# Reading a nanobody interface with a hemerythrin-like protein

Our target is a hemerythrin-like domain-containing protein from Rhodocyclales: MFTIDWTPDLEVGVAEIDEDHRVMVAMLNRIMKAGGRHETTQAVLEELGRYTLHHFEREERLMVECRYEFADLHRREHRALYDEIRHQIDDLIARERRLSELAKFMQRWLLRHIVAEDRLLALAIRRHRETQVTAESED

Our starting binder is a nanobody: QVQLVESGGGLVQPGGSLRLSCAASRSIFGIFEMGWYRQAPGKERESVASHFLGNIPIYADSVKGRFTISRDNAKNTVYLQMNSLKPEDTAVYYCTTLEDPGDPESWGQGTQVTVSS

Everything I say about structures and binding comes from computational prediction, not measurement. Residues are numbered sequentially along each chain, not by an antibody scheme.

Let's start with the site, which has two parts. One is the target's N-terminal stretch, where F2, I4 and L10 meet the binder's CDR2 and nearby framework. The other is a helical face, where the target's K104, R108 and R112 surround L111 and pair with acidic side chains from CDR1 and CDR3.

Each mutant carries one substitution in the best design so far, which I'll call the parent.

## S to K at position 50

Computationally, this mutant binds far less favorably than the parent. In CDR2, the binder's S50 rests against target F2, but with lysine there is no reliable placement of the binder. A long, positive side chain may be hard to accommodate so near target K104 and R108.

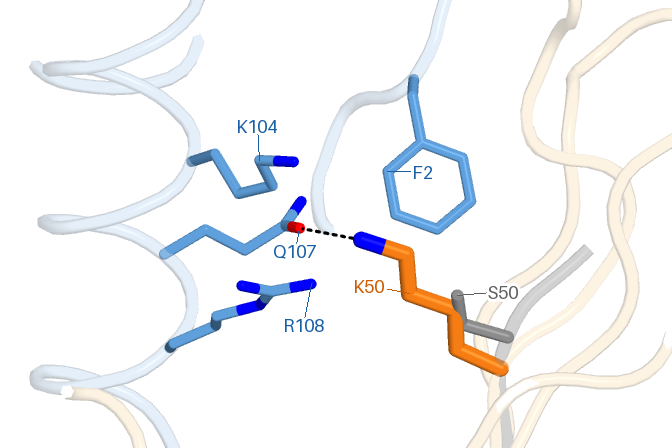
S to K at position 50, with the old side chain gray, the new one orange, and target F2, K104, Q107 and R108 blue. Only one of the repeated predictions is pictured each time, with dashes for its possible hydrogen bonds; the discussion ignores those that don't recur across predictions.

## I to L at position 58

Here we compute essentially unaltered binding. Leucine keeps this CDR2 position's hydrophobic contacts with target F2 and I4 and adds Q107, while binder D61 loses its contact and backbone hydrogen bond with target M1. Those changes may offset each other, and the parent stays.

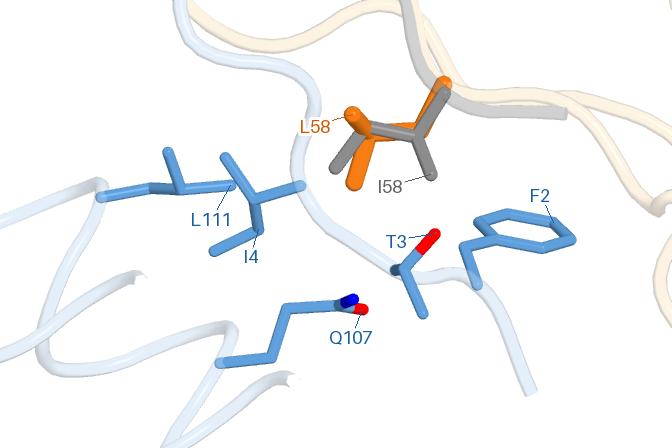
I to L at position 58, with target F2, I4 and Q107.

## I to Y at position 58

The predicted outlook for tyrosine is strongly negative. Where isoleucine nestles against target F2 and I4, this mutant yields no trustworthy complex. Since leucine is tolerated, my inference is that the rigid aromatic ring is too bulky.

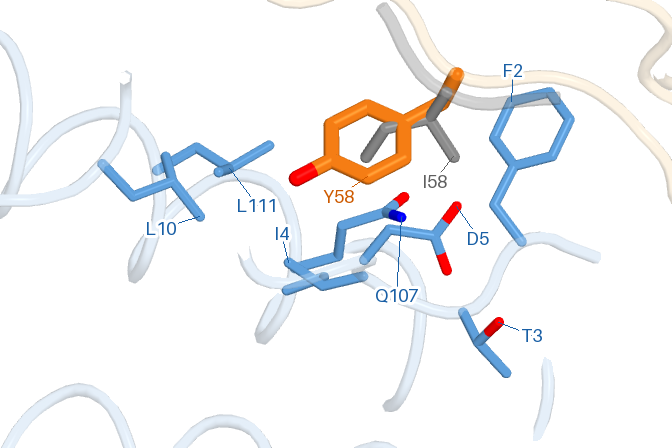
I to Y at position 58, with target F2, I4, L10 and L111.

## S to T at position 50

In the model, the threonine mutant binds less well than the parent. Serine's contact with target F2 gives way to a glancing touch on K104, and binder D61 no longer lies against target M1. Even an extra methyl group seems awkward here.

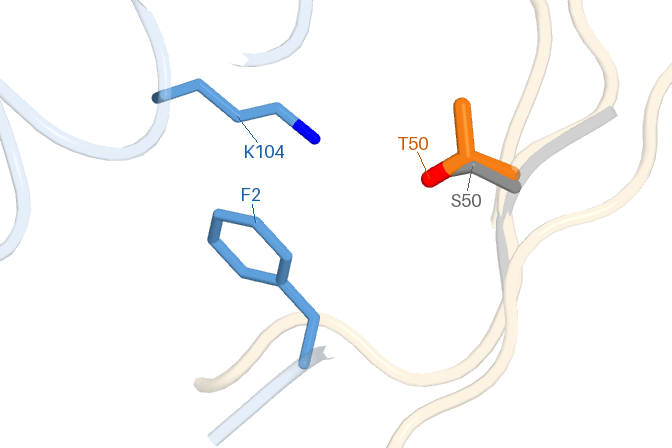
S to T at position 50, with target F2 and K104.

## Y to F at position 59

Computed binding is about the same. In CDR2, binder Y59 only grazes target M1 and F2, and phenylalanine likewise skims target F2 and T3. The hydroxyl appears to contribute little, and we keep the parent.

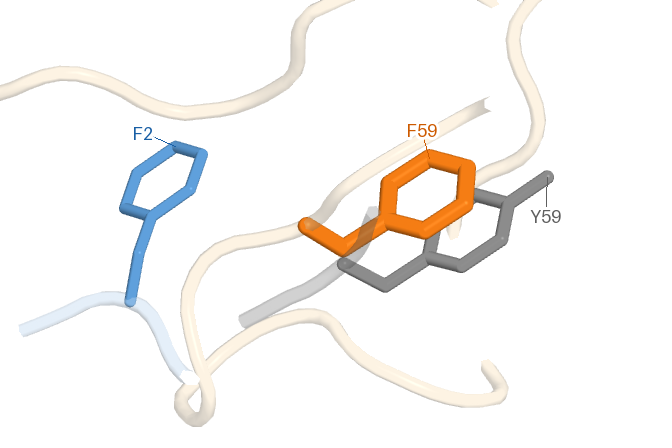
Y to F at position 59, with target F2.

## I to N at position 58

The binding forecast is neutral. Asparagine retains target F2, gives up I4 and hydrogen-bonds to Q107, while binder D61 again lets go of target M1. A polar bond may compensate for lost hydrophobic contact, but isoleucine stays.

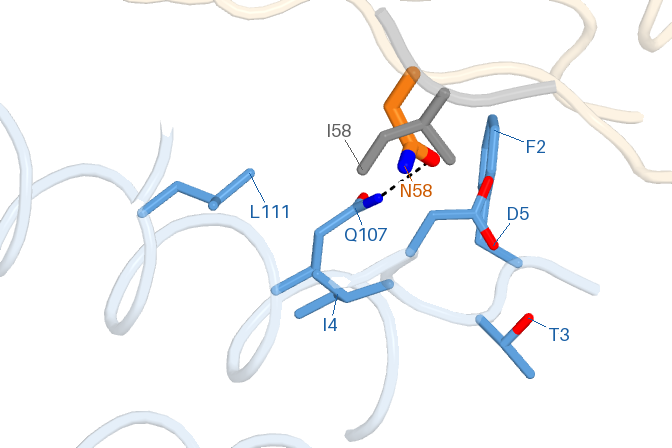
I to N at position 58, with target F2, I4 and Q107.

## L to I at position 53

Computationally, this mutant binds comparably to the parent. Either isomer at this CDR2 position just brushes target V115, so the branching probably matters little. Binder I58 picks up target Q107, but the substitution is not carried forward.

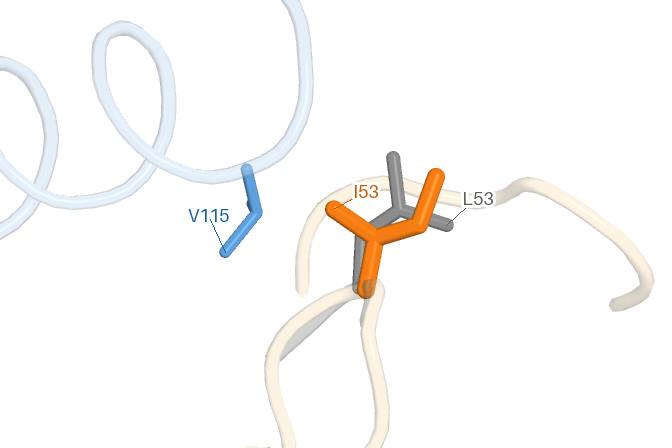
L to I at position 53, with target V115.

## F to N at position 52

We compute much weaker binding for this mutant. The ring of binder F52, in CDR2, lies against target L111, and with asparagine the binder can no longer be positioned with confidence. A small, polar amide is probably a poor cover for that hydrophobic spot on the helix. Phenylalanine stays.

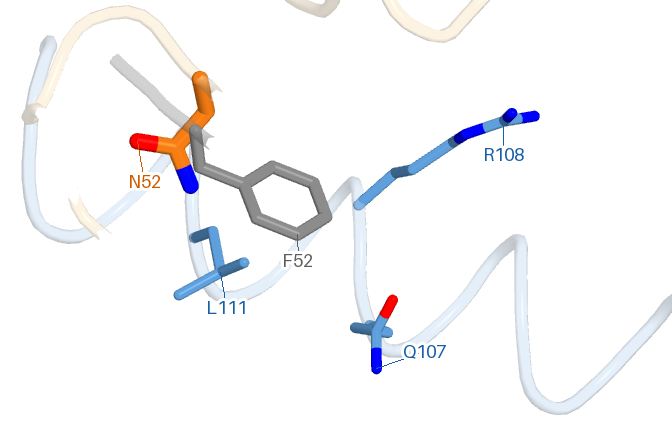
F to N at position 52, with target Q107, R108 and L111.

## F to A at position 29

The predicted outlook for binding is positive, and the mutant becomes the parent. Neither side chain at this CDR1 position has a steady hold on the target. Elsewhere, binder F52 gains contact with target R108, and binder D61 loses its packing against target M1. Removing the ring might let the loop settle differently, but the contacts don't establish a cause.

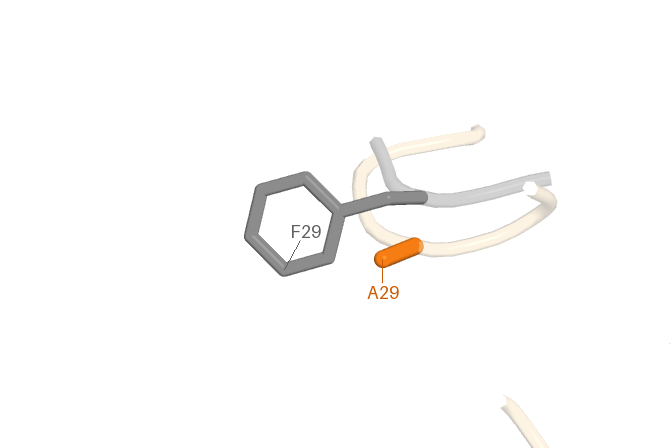
F to A at position 29, with no target residue near enough to be drawn.

## I to T at position 28

In the model, this mutant binds about as well as its parent, which now carries A29. We are next door in CDR1, and neither isoleucine nor threonine makes a lasting contact with the target. That would explain why trading a hydrophobic side chain for a smaller, polar one matters so little. We keep isoleucine.

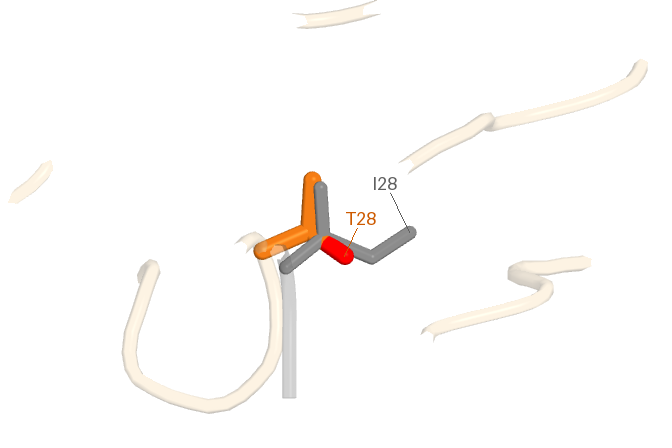
I to T at position 28, with no target residue close by.

## S to D at position 50

Computed binding is weaker with aspartate. In the current parent, binder S50 hydrogen-bonds to target K104, and aspartate turns that into a salt bridge. You might expect a gain, but a charged group has to shed water to enter an interface, and the ion pair may not repay that cost. Taken with lysine and threonine, this suggests a confined spot that suits a small, neutral side chain. Serine stays.

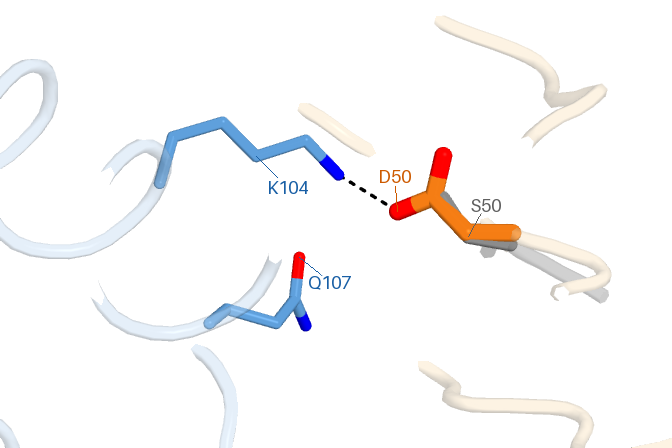
S to D at position 50, with target K104 and Q107.

## P to K at position 57

The binding forecast is positive, and this mutant is our new parent. Neither proline nor lysine at this CDR2 position engages the target consistently, so we have to look around it. The backbone of binder G54 gains a hydrogen bond to target R119, binder S50 returns to target F2, and binder D61 settles against target M1 again.

In exchange, binder S50 loses its hydrogen bond to target K104, binder F52 its contact with target Q107, and binder E44 a salt bridge with target R98. Proline restricts the backbone, so I infer that replacing it lets the loop shift. We can't tell whether lysine in particular is needed.

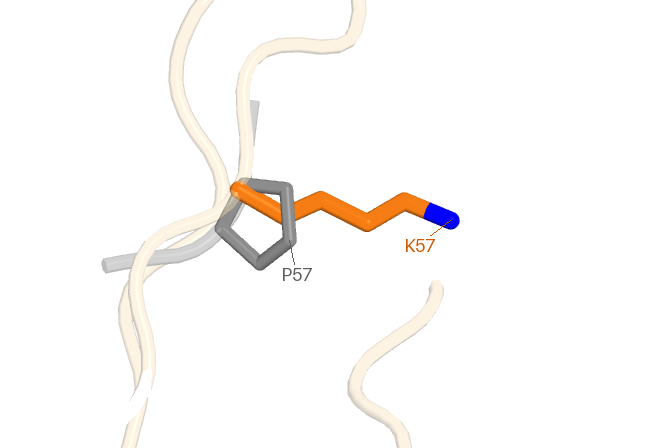
P to K at position 57, with no target residue within drawing range.

## E to Q at position 105

Computationally, the glutamine mutant binds much as the parent does. In CDR3, binder E105 forms a salt bridge with target R108, whereas glutamine, similar in shape but uncharged, only skims that arginine. The charge here seems dispensable, perhaps because binder E33 also pairs with target R108. The parent keeps its glutamate.

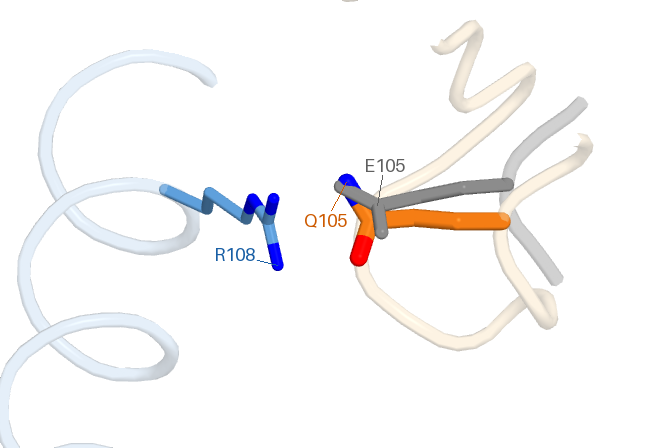
E to Q at position 105, with target R108.

## N to I at position 55

Here we compute weaker binding. Binder N55, in CDR2, lightly touches target D9, and isoleucine presses against it more fully, while binder L53 gains a firmer contact with target V115. But binder F32 and I56 both lose target L111, and the backbone of binder G54 loses its bond to target R119. A hydrophobic group beside a carboxylate is probably poor compensation for those losses, and asparagine stays.

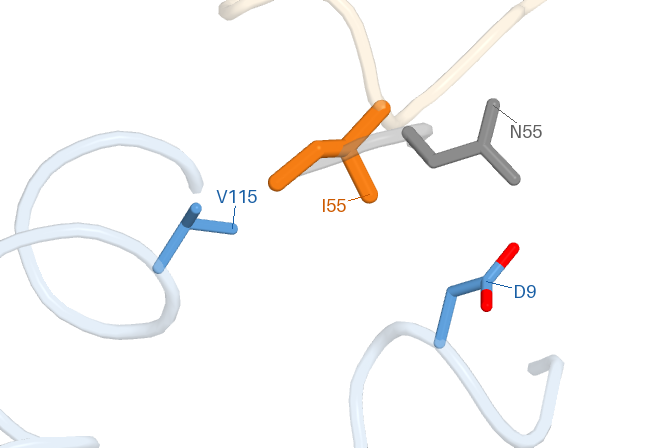
N to I at position 55, with target D9 and V115.

## E to T at position 105

The predicted outlook for threonine is strongly negative. Glutamate's salt bridge with target R108 disappears, and threonine finds no stable contact in its place. Binder F32 also loses target R108, binder S50 loses target F2, and binder I58 loses target I4. New packing appears between binder E33 and target R108, and between binder A60 and target F2.

Remember that glutamine removes the same charge at little predicted cost. The likelier trouble is threonine's short, branched shape, which may disturb CDR3 and the way the binder sits. We stay with the parent.

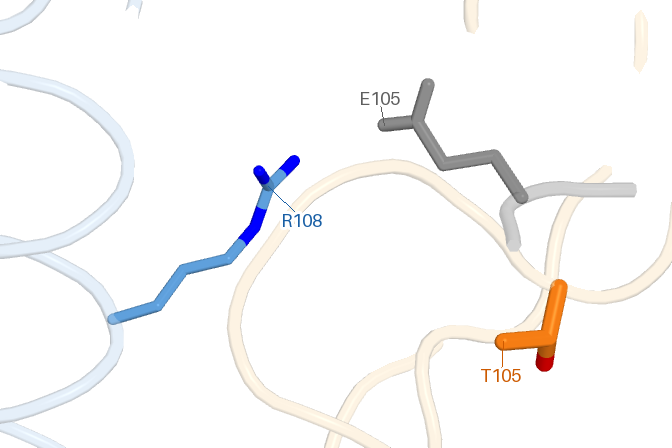
E to T at position 105, with target R108.

## E to G at position 33

In the model, this mutant binds far less favorably than the parent. Binder E33, in CDR1, makes a salt bridge with target R108, and with glycine no dependable complex emerges. That ion pair may be an anchor. But glycine also removes the whole side chain and loosens the backbone, so we can't assign the loss to charge alone.

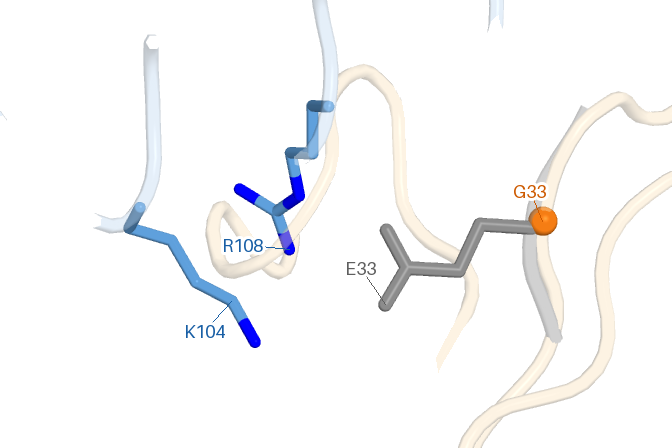
E to G at position 33, with the mutant laid onto the parent's pose beside target K104 and R108.

## G to F at position 54

Computed binding is weaker with phenylalanine. In CDR2, binder G54 hydrogen-bonds to target R119 through its backbone. The new ring lies against target V115 and R119 instead, and binder E44 regains its salt bridge with target R98. Glycine may permit a backbone shape that presents the hydrogen bond, and the added packing apparently doesn't make up for it. Glycine stays.

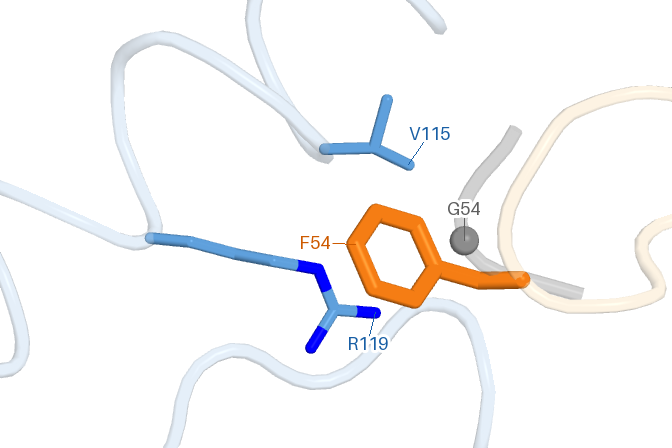
G to F at position 54, with target V115 and R119.

## F to A at position 29 with P to K at position 57

Our best design carries these two substitutions and is predicted to bind far better than the starting nanobody. Notice that neither new side chain makes steady contact with the target.

Here is its sequence: QVQLVESGGGLVQPGGSLRLSCAASRSIAGIFEMGWYRQAPGKERESVASHFLGNIKIYADSVKGRFTISRDNAKNTVYLQMNSLKPEDTAVYYCTTLEDPGDPESWGQGTQVTVSS

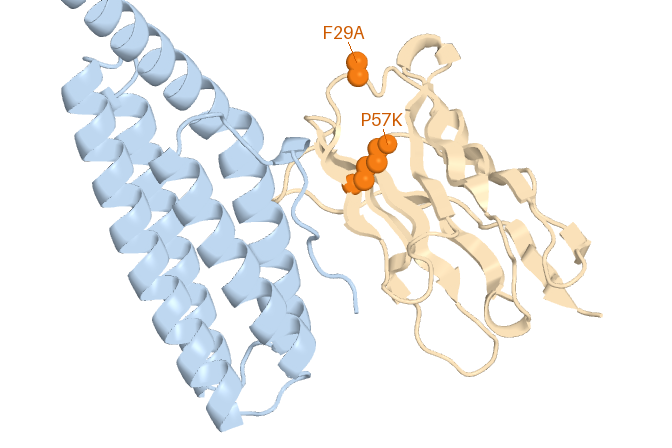
The whole final complex, with the target pale blue, the binder pale orange, and binder A29 and K57 as orange spheres.

So what does this target want from a binder? On the helical face, the predictions favor hydrophobic cover for target L111, supplied by binder F32, F52 and I56, with acidic partners for the arginines around it. Binder E33 and E105 pair with target R108, and binder D100 with target R112. Of these, the substitutions support keeping the ring at position 52, glutamate at 33, and a long polar side chain, glutamate or glutamine, at 105. Positions 32, 56 and 100 are untested.

Against the target's F2 and I4, the predictions favor a small, neutral serine at binder position 50 and a medium-sized side chain at 58, where isoleucine, leucine and asparagine fare alike. In the loops, they favor alanine over phenylalanine at 29, lysine over proline at 57, and keeping G54 and N55.

They argue against added bulk or charge at binder position 50, an aromatic ring at 54 or 58, isoleucine at 55 and threonine at 105. And they caution us that a new contact can come with weaker predicted binding, so we should always check what the rest of the interface gives up.